# Mutations in a minibinder for bacterial elongation factor P

Target, elongation factor P: MRAGELKVGTFVEIENRIYEVVSFERQKIAQRQPHIKVKLKDTVSGRVIERTFVSSDEINAPDVLIRYANFVYKDKDQYVFMDTETYEEYRFTESQTEDIKDWFIEGIQFQIIVANGSPIAVRLPKVIEIEVIDTPPGVRGDTESGGSKPATLSNGVVIQVPLHIKKGDKIKVNPETREYIGRA

Starting binder: SDAELIRRLEKSIAEAEASEDKSPYADELETMRKEVIAGGPAVSNELRRRVQKGMFKAQRQRAAQ

In silico complex, binder last:
Amino acid sequence: MRAGELKVGTFVEIENRIYEVVSFERQKIAQRQPHIKVKLKDTVSGRVIERTFVSSDEINAPDVLIRYANFVYKDKDQYVFMDTETYEEYRFTESQTEDIKDWFIEGIQFQIIVANGSPIAVRLPKVIEIEVIDTPPGVRGDTESGGSKPATLSNGVVIQVPLHIKKGDKIKVNPETREYIGRA
Amino acid sequence: SDAELIRRLEKSIAEAEASEDKSPYADELETMRKEVIAGGPAVSNELRRRVQKGMFKAQRQRAAQ
């Protein structure tokens, strides 16, 4: 594929390593070929590197399959997911999952990225349903301007929610941004 | 007790596994999945796998009907 075709979420193979594009910036300098500056996340280590390409540069696109799986259990230092259709297990290390492991709970369907026959990444969905296990009372201010309050979710994550949310409510959240979306 | 929980789960999952059509067990398997999680370290990883796999099969079979 050409570098000008890159976008966030594209997978590329460079020097036998698979990277995910996590950001890009197109740079057009007058009377010159367009350049693209990309931040690439190593799918194994999680490290981010920066590369600059001319938009016409050829870049290898790995053969990538998307699978869906639920989290099942932690086995020592590995997180184990089960494919919802094939029942195959996908295993990821602590280092592969550091940013998202708080969300490894029941009832969430994750994307598993499989490249060259191996699982290389697990991704959060954009919306999940999760229970509020603790939040202070937010009522008694008829004149209170639109406020928010902290709520502890069943996985221990704390987010800001509207004042009408109470303990025991199921809510929709974006796990990546940790933002309240709505009631479930 | 943990031993009673594990014995009950093992019996229930074995019954579901014995049936080719698991769709009647879908709700029970979902309940078992929650109990497996709540049981924490007392529940073996093998039992977790069996319950999760059974639940997926039951849900897919129900959806196909």
């Amino acid at each position: 594929m050409r570098a000008g075709e890159l976008k966030v979420g594209t997978f590329v193979e460079i020097e036998n390593r698979i990277y995910e594009v996590v950001s890009f910036e197109r740079q057009k300098i007058a009377q010159r070929q367009p350049h693209i500056k990309v931040k690439l996340k190593d799918t194994v280590s999680g490290r981010v590197i920066e590369r600059t390409f001319v938009s016409s540069d050829e870049i290898n696109a790995p053969d990538v399959l998307i699978r869906y799986a639920n989290f099942v259990y932690k086995d020592k230092d590995q997180y184990v997911f089960m494919d919802t259709e094939t029942y195959e297990e996908y295993r990821f290390t602590e280092s592969q999952t550091e940013d998202i492991k708080d969300w490894f709970i029941e009832g969430i369907q994750f994307q598993i990225i499989v490249a060259n026959g191996s699982p290389i990444a697990v991704r959060l969905p954009k919306v999940i349903e999760i229970e509020v296990i603790d939040t202070p009372p937010g009522v008694r201010g008829d004149t209170e301007s639109g406020g928010s309050k902290p709520a502890t979710l069943s996985n221990g994550v704390v987010i800001q929610v509207p004042l009408h949310i109470k303990k025991g409510d199921k809510i929709k959240v974006n796990p990546e941004t940790r933002e309240y979306i709505g009631r479930a | 007790s943990d031993a009673e929980l594990i014995r009950r789960l093992e019996k229930s999952i074995a019954e579901a596994e014995a049936s080719e059509d698991k769709s009647p067990y879908a709700d029970e398997l979902e309940t078992m999945r929650k109990e497996v999680i709540a049981g924490g370290p007392a529940v073996s990883n093998e039992l977790r796998r069996r319950v999760q796999k059974g639940m997926f099969k039951a849900q897919r079979q129900r959806a196909a009907q």

All structures and changes in binding here are computed, not measured.

## P41->D/R60->H

Binder loop residue P41 has no lasting target contact, while R60 forms a salt bridge with target E85. Is P41->D/R60->H predicted to bind better, worse or the same as the starting template?

Worse, and its placement becomes uncertain. Shorter, mostly neutral histidine may lose the bridge, though the loop mutation could also matter.

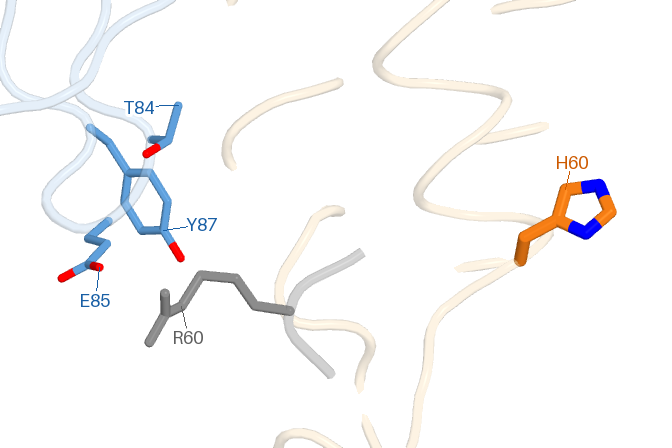
R60->H overlaid on the earlier pose near target T84, E85 and Y87, with the old side chain gray, the new orange and target residues blue. Here and below, any dashes link polar atoms that lie close in one sampled model; only those that persist from model to model count as bonds in the text.

## R33->Y/R60->G

Binder R33 and R60 pair with target E106 and E85, respectively. Any predicted binding benefit from R33->Y/R60->G?

None. It is a liability, with no reliable docking. Both charge pairs become impossible, and glycine may loosen helix 3.

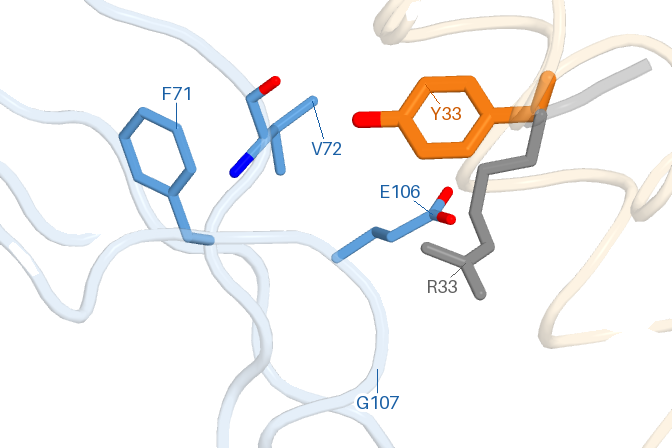
R33->Y overlaid on the earlier pose near target V72 and E106.

## Q52->V/F56->L

In binder helix 3, Q52 rests against target V72 and M82, and F56 against N70, M82, T84 and Y87. Is Q52->V/F56->L predicted to improve on the template?

Yes, greatly, and it becomes the template. V52 touches V72, and L56 keeps M82, T84 and Y87. Binder R49 gains target M82, and R8 replaces I37 against target E106. Compact hydrophobic side chains may fit this largely nonpolar patch better, though neither mutation can be credited alone.

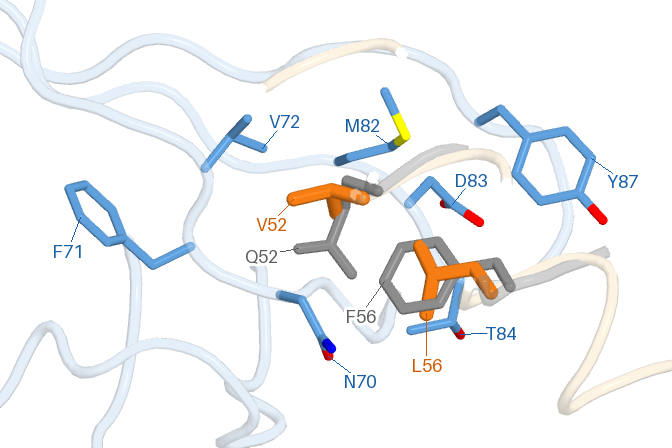
Q52->V/F56->L beside target N70, V72, M82, T84 and Y87.

## K11->E/V52->Y

Binder K11 makes no persistent target contact, and V52 touches target V72. How does K11->E/V52->Y compare in predicted binding?

It is worse. Y52 keeps V72 and even hydrogen-bonds to target E106, while E11 stays off the interface. The contacts do not explain the decline.

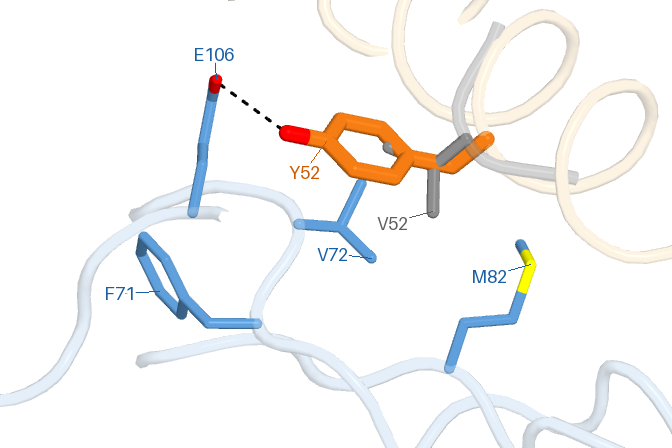
V52->Y beside target V72, M82 and E106.

## K53->P/L56->I

Binder K53 and L56 both lie against target M82 and Y87, with L56 also reaching T84. Does K53->P/L56->I bring a predicted benefit?

No, it is a serious liability, leaving the binding arrangement unclear. Proline probably disrupts helix 3, obscuring isoleucine's own effect.

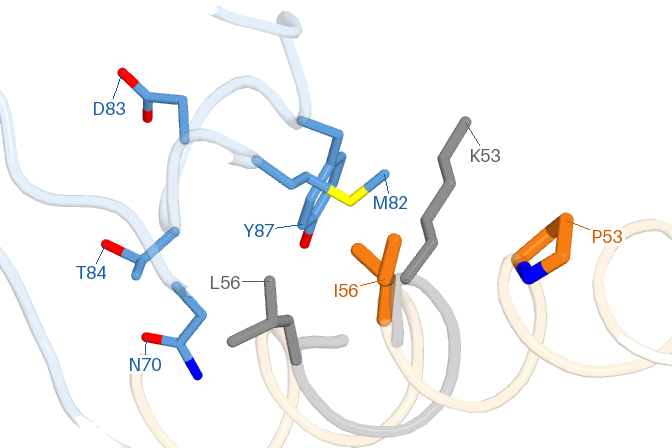
K53->P/L56->I overlaid on the earlier pose near target M82, T84 and Y87.

## R8->T/K57->V

Binder R8 touches target E106, and K57 leans on target Y87. Is R8->T/K57->V expected to be an improvement?

No, a step backward. V57 keeps Y87, but T8 loses E106 and binder R60 stops packing against target E85. Shorter, uncharged side chains may serve these acidic surroundings less well.

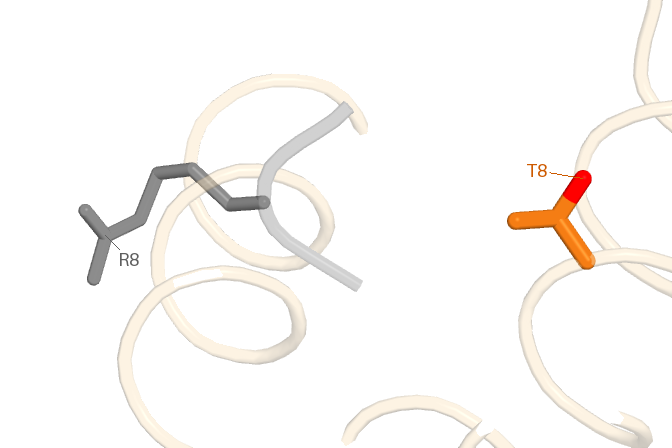
R8->T with the old binder overlaid on the new pose and no target residue close enough to draw.

## K53->M/K57->Y

Binder K53 and K57 both contact target Y87, and K53 also meets M82. Is predicted binding better, worse or unchanged with K53->M/K57->Y?

Far worse, with no dependable placement. Lysine offers a flexible hydrocarbon stem and a charged tip, and losing those tips may matter on this acidic target face.

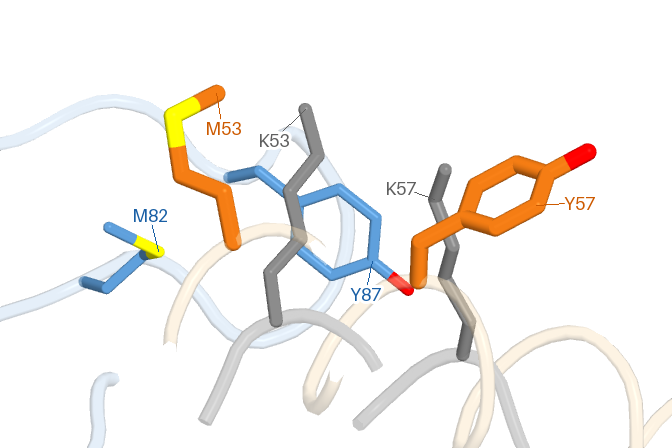
K53->M/K57->Y beside target M82 and Y87.

## R48->W/L56->N

Binder R48 lies against target Y73, and L56 covers target M82, T84 and Y87. Any computed gain from R48->W/L56->N?

None. It is a major setback, and the docking is doubtful. Polar asparagine likely replaces leucine's packing poorly, while tryptophan may crowd Y73.

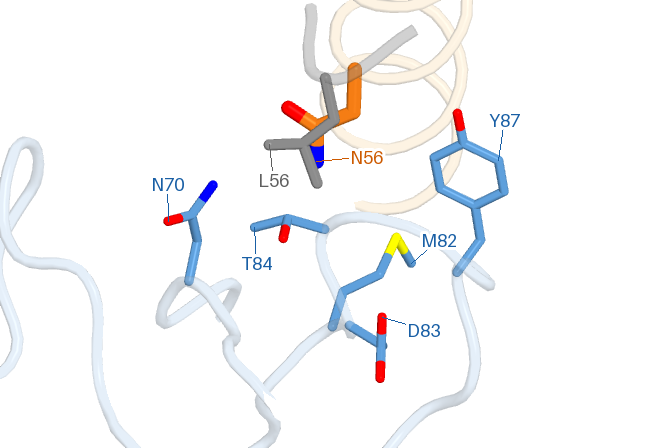
L56->N beside target M82, T84 and Y87.

## E4->A/L56->E

Binder E4 only grazes target E106, whereas L56 sits on the patch around target M82. Is E4->A/L56->E predicted to advance on the template?

No, it falls far behind and finds no clear position. A negative charge against M82 and Y87, near target D83 and E85, is the likelier cause.

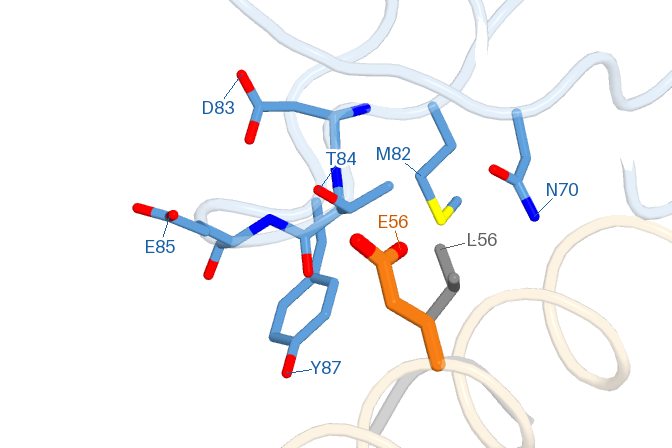
L56->E overlaid on the earlier pose near target M82, D83, E85 and Y87.

## R49->W/K57->H

Binder R49 hydrogen-bonds to target Y73, touches M82 and forms a salt bridge with E89, while K57 contacts target Y87. Where does R49->W/K57->H stand in predicted binding?

Far below the template, with an unresolved arrangement. Tryptophan cannot reproduce the salt bridge, a plausible cost, though H57 may contribute.

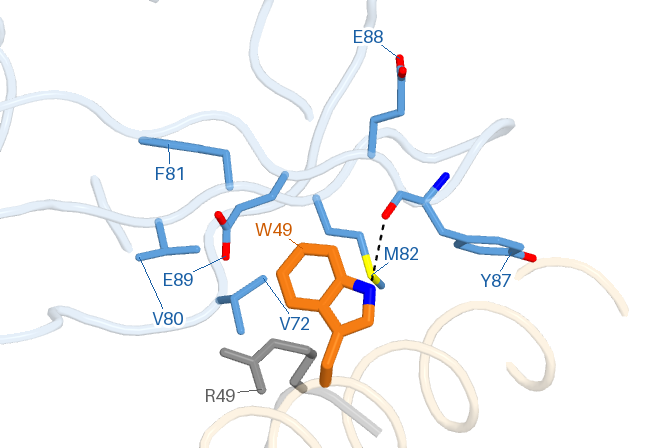
R49->W beside target M82, Y87 and E89.

## E4->D/R7->A

In binder helix 1, E4 skims target E106, and R7 sits near the like-charged target K170. Any benefit from E4->D/R7->A?

Yes, a predicted benefit, and this variant becomes the template. D4 packs against E106, A7 has no lasting contact, and binder R8 gains a hydrogen bond to target N70. Relieving repulsion from K170 may help, though the two mutations are not separated.

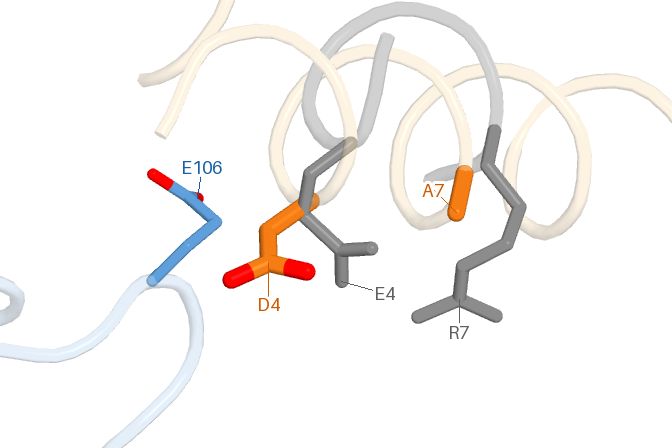
E4->D/R7->A with target E106.

## L5->D/N45->R

Binder L5 touches target E106, and N45 rests on target Y73. Is L5->D/N45->R a predicted improvement?

No, a long step backward. The binder shifts: D5 loses contact, and R45 pairs with target D75 but approaches the positive R91. Binder R33 takes over the E106 salt bridge from R8, which also loses N70. Charge repulsion at either mutated position may outweigh the new pairings.

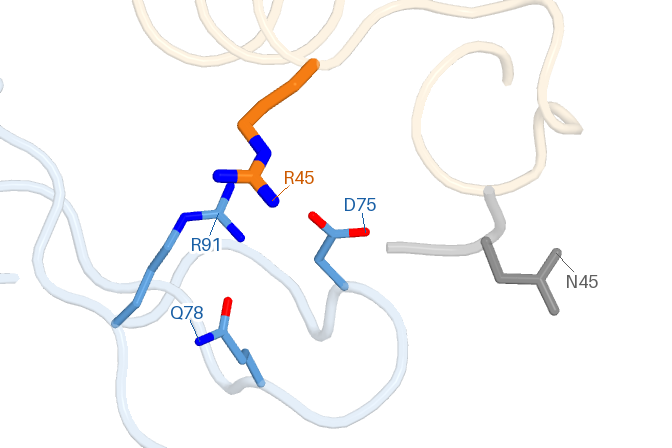
N45->R near target D75 and R91, with the old binder overlaid on the new pose.

## L5->I/L56->M

Binder L5 meets target E106, and L56 meets target M82, T84 and Y87. Is L5->I/L56->M modelled as better, worse or the same?

Much worse. Those contacts persist and M56 adds target N70, but binder R8 loses N70 and G107. Like the original phenylalanine, methionine may reach too far, though I5 could also be responsible.

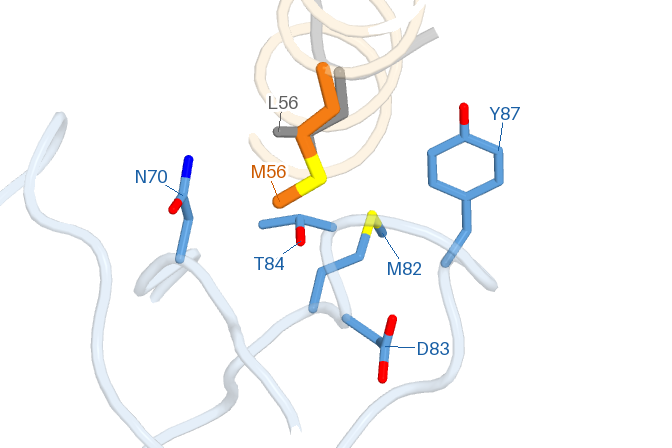
L56->M beside target N70, M82, T84 and Y87.

## R48->Q/K53->R

Binder R48 now only brushes target V72 and Y73, while K53 lies against target M82 and Y87. Does R48->Q/K53->R offer any predicted gain?

None. It is a heavy liability, with no trustworthy docking. Position 53 stays positive, so arginine's bulkier tip or the charge lost at 48 may be the problem.

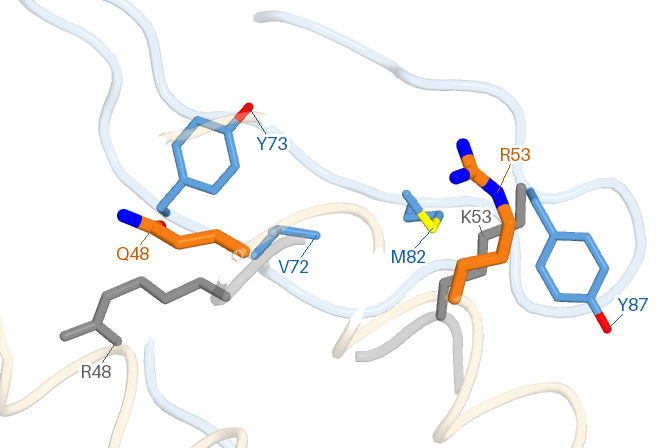
R48->Q/K53->R beside target V72, Y73, M82 and Y87.

## A16->V/R33->Q

Neither A16 nor R33 of the binder holds a stable target contact in this template. Is A16->V/R33->Q predicted to be an improvement?

Yes, and it is carried forward. V16 stays off the interface, and Q33 lightly touches target E106 and G107. Binder I37 regains E106 and V52 gains target M82, while R8 loses N70 and E106. A subtle repacking may underlie the gain.

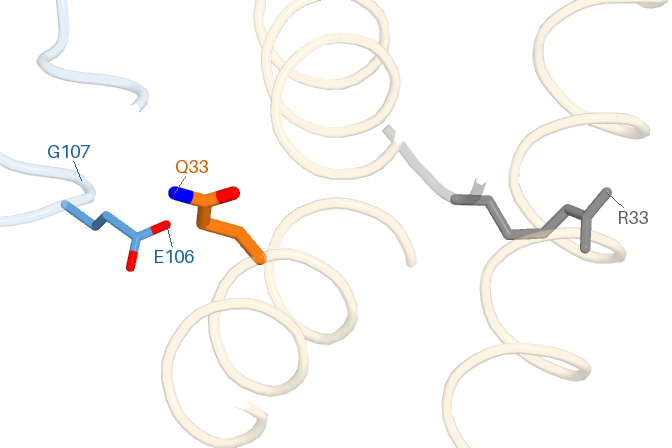
R33->Q near target E106 and G107, with the old binder overlaid on the new pose.

## What the target wants

The best design overall carries E4->D/R7->A/A16->V/R33->Q/Q52->V/F56->L. It is predicted to bind far better than the start, with a confidently modelled interface.

Final binder: SDADLIARLEKSIAEVEASEDKSPYADELETMQKEVIAGGPAVSNELRRRVVKGMLKAQRQRAAQ

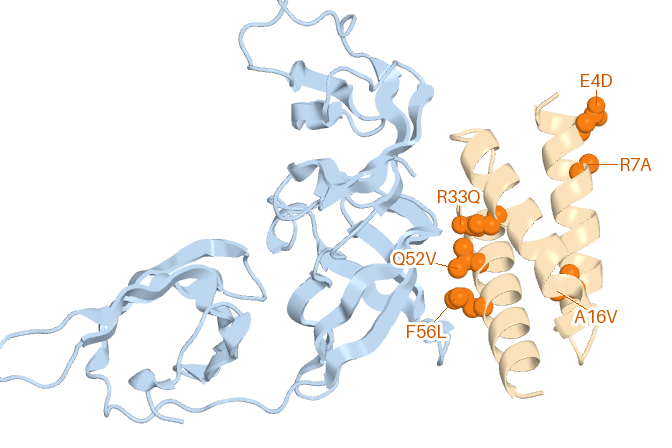
The whole final complex, with the target pale blue, the binder pale orange and side chains that differ from the start as orange spheres.

The predictions favor an interface carried by binder helix 3, with compact hydrophobic V52 and L56 over target V72, M82, T84 and Y87. Around them, they favor long, positive side chains: R49 for target Y73 and E89, lysines 53 and 57 for Y87, R48 for Y73 and E106, and R60 beside E85. Neutral N45 on target Y73 and hydrophobic I37 on E106 complete the contact surface.

With the caveat that every mutation comes paired with another, the predictions argue against proline in helix 3, polar or longer side chains at binder position 56, aromatic replacements at 48, 49, 52 or 57, and added positive charge near target R91 or K170. Extra contacts alone do not ensure better predicted binding.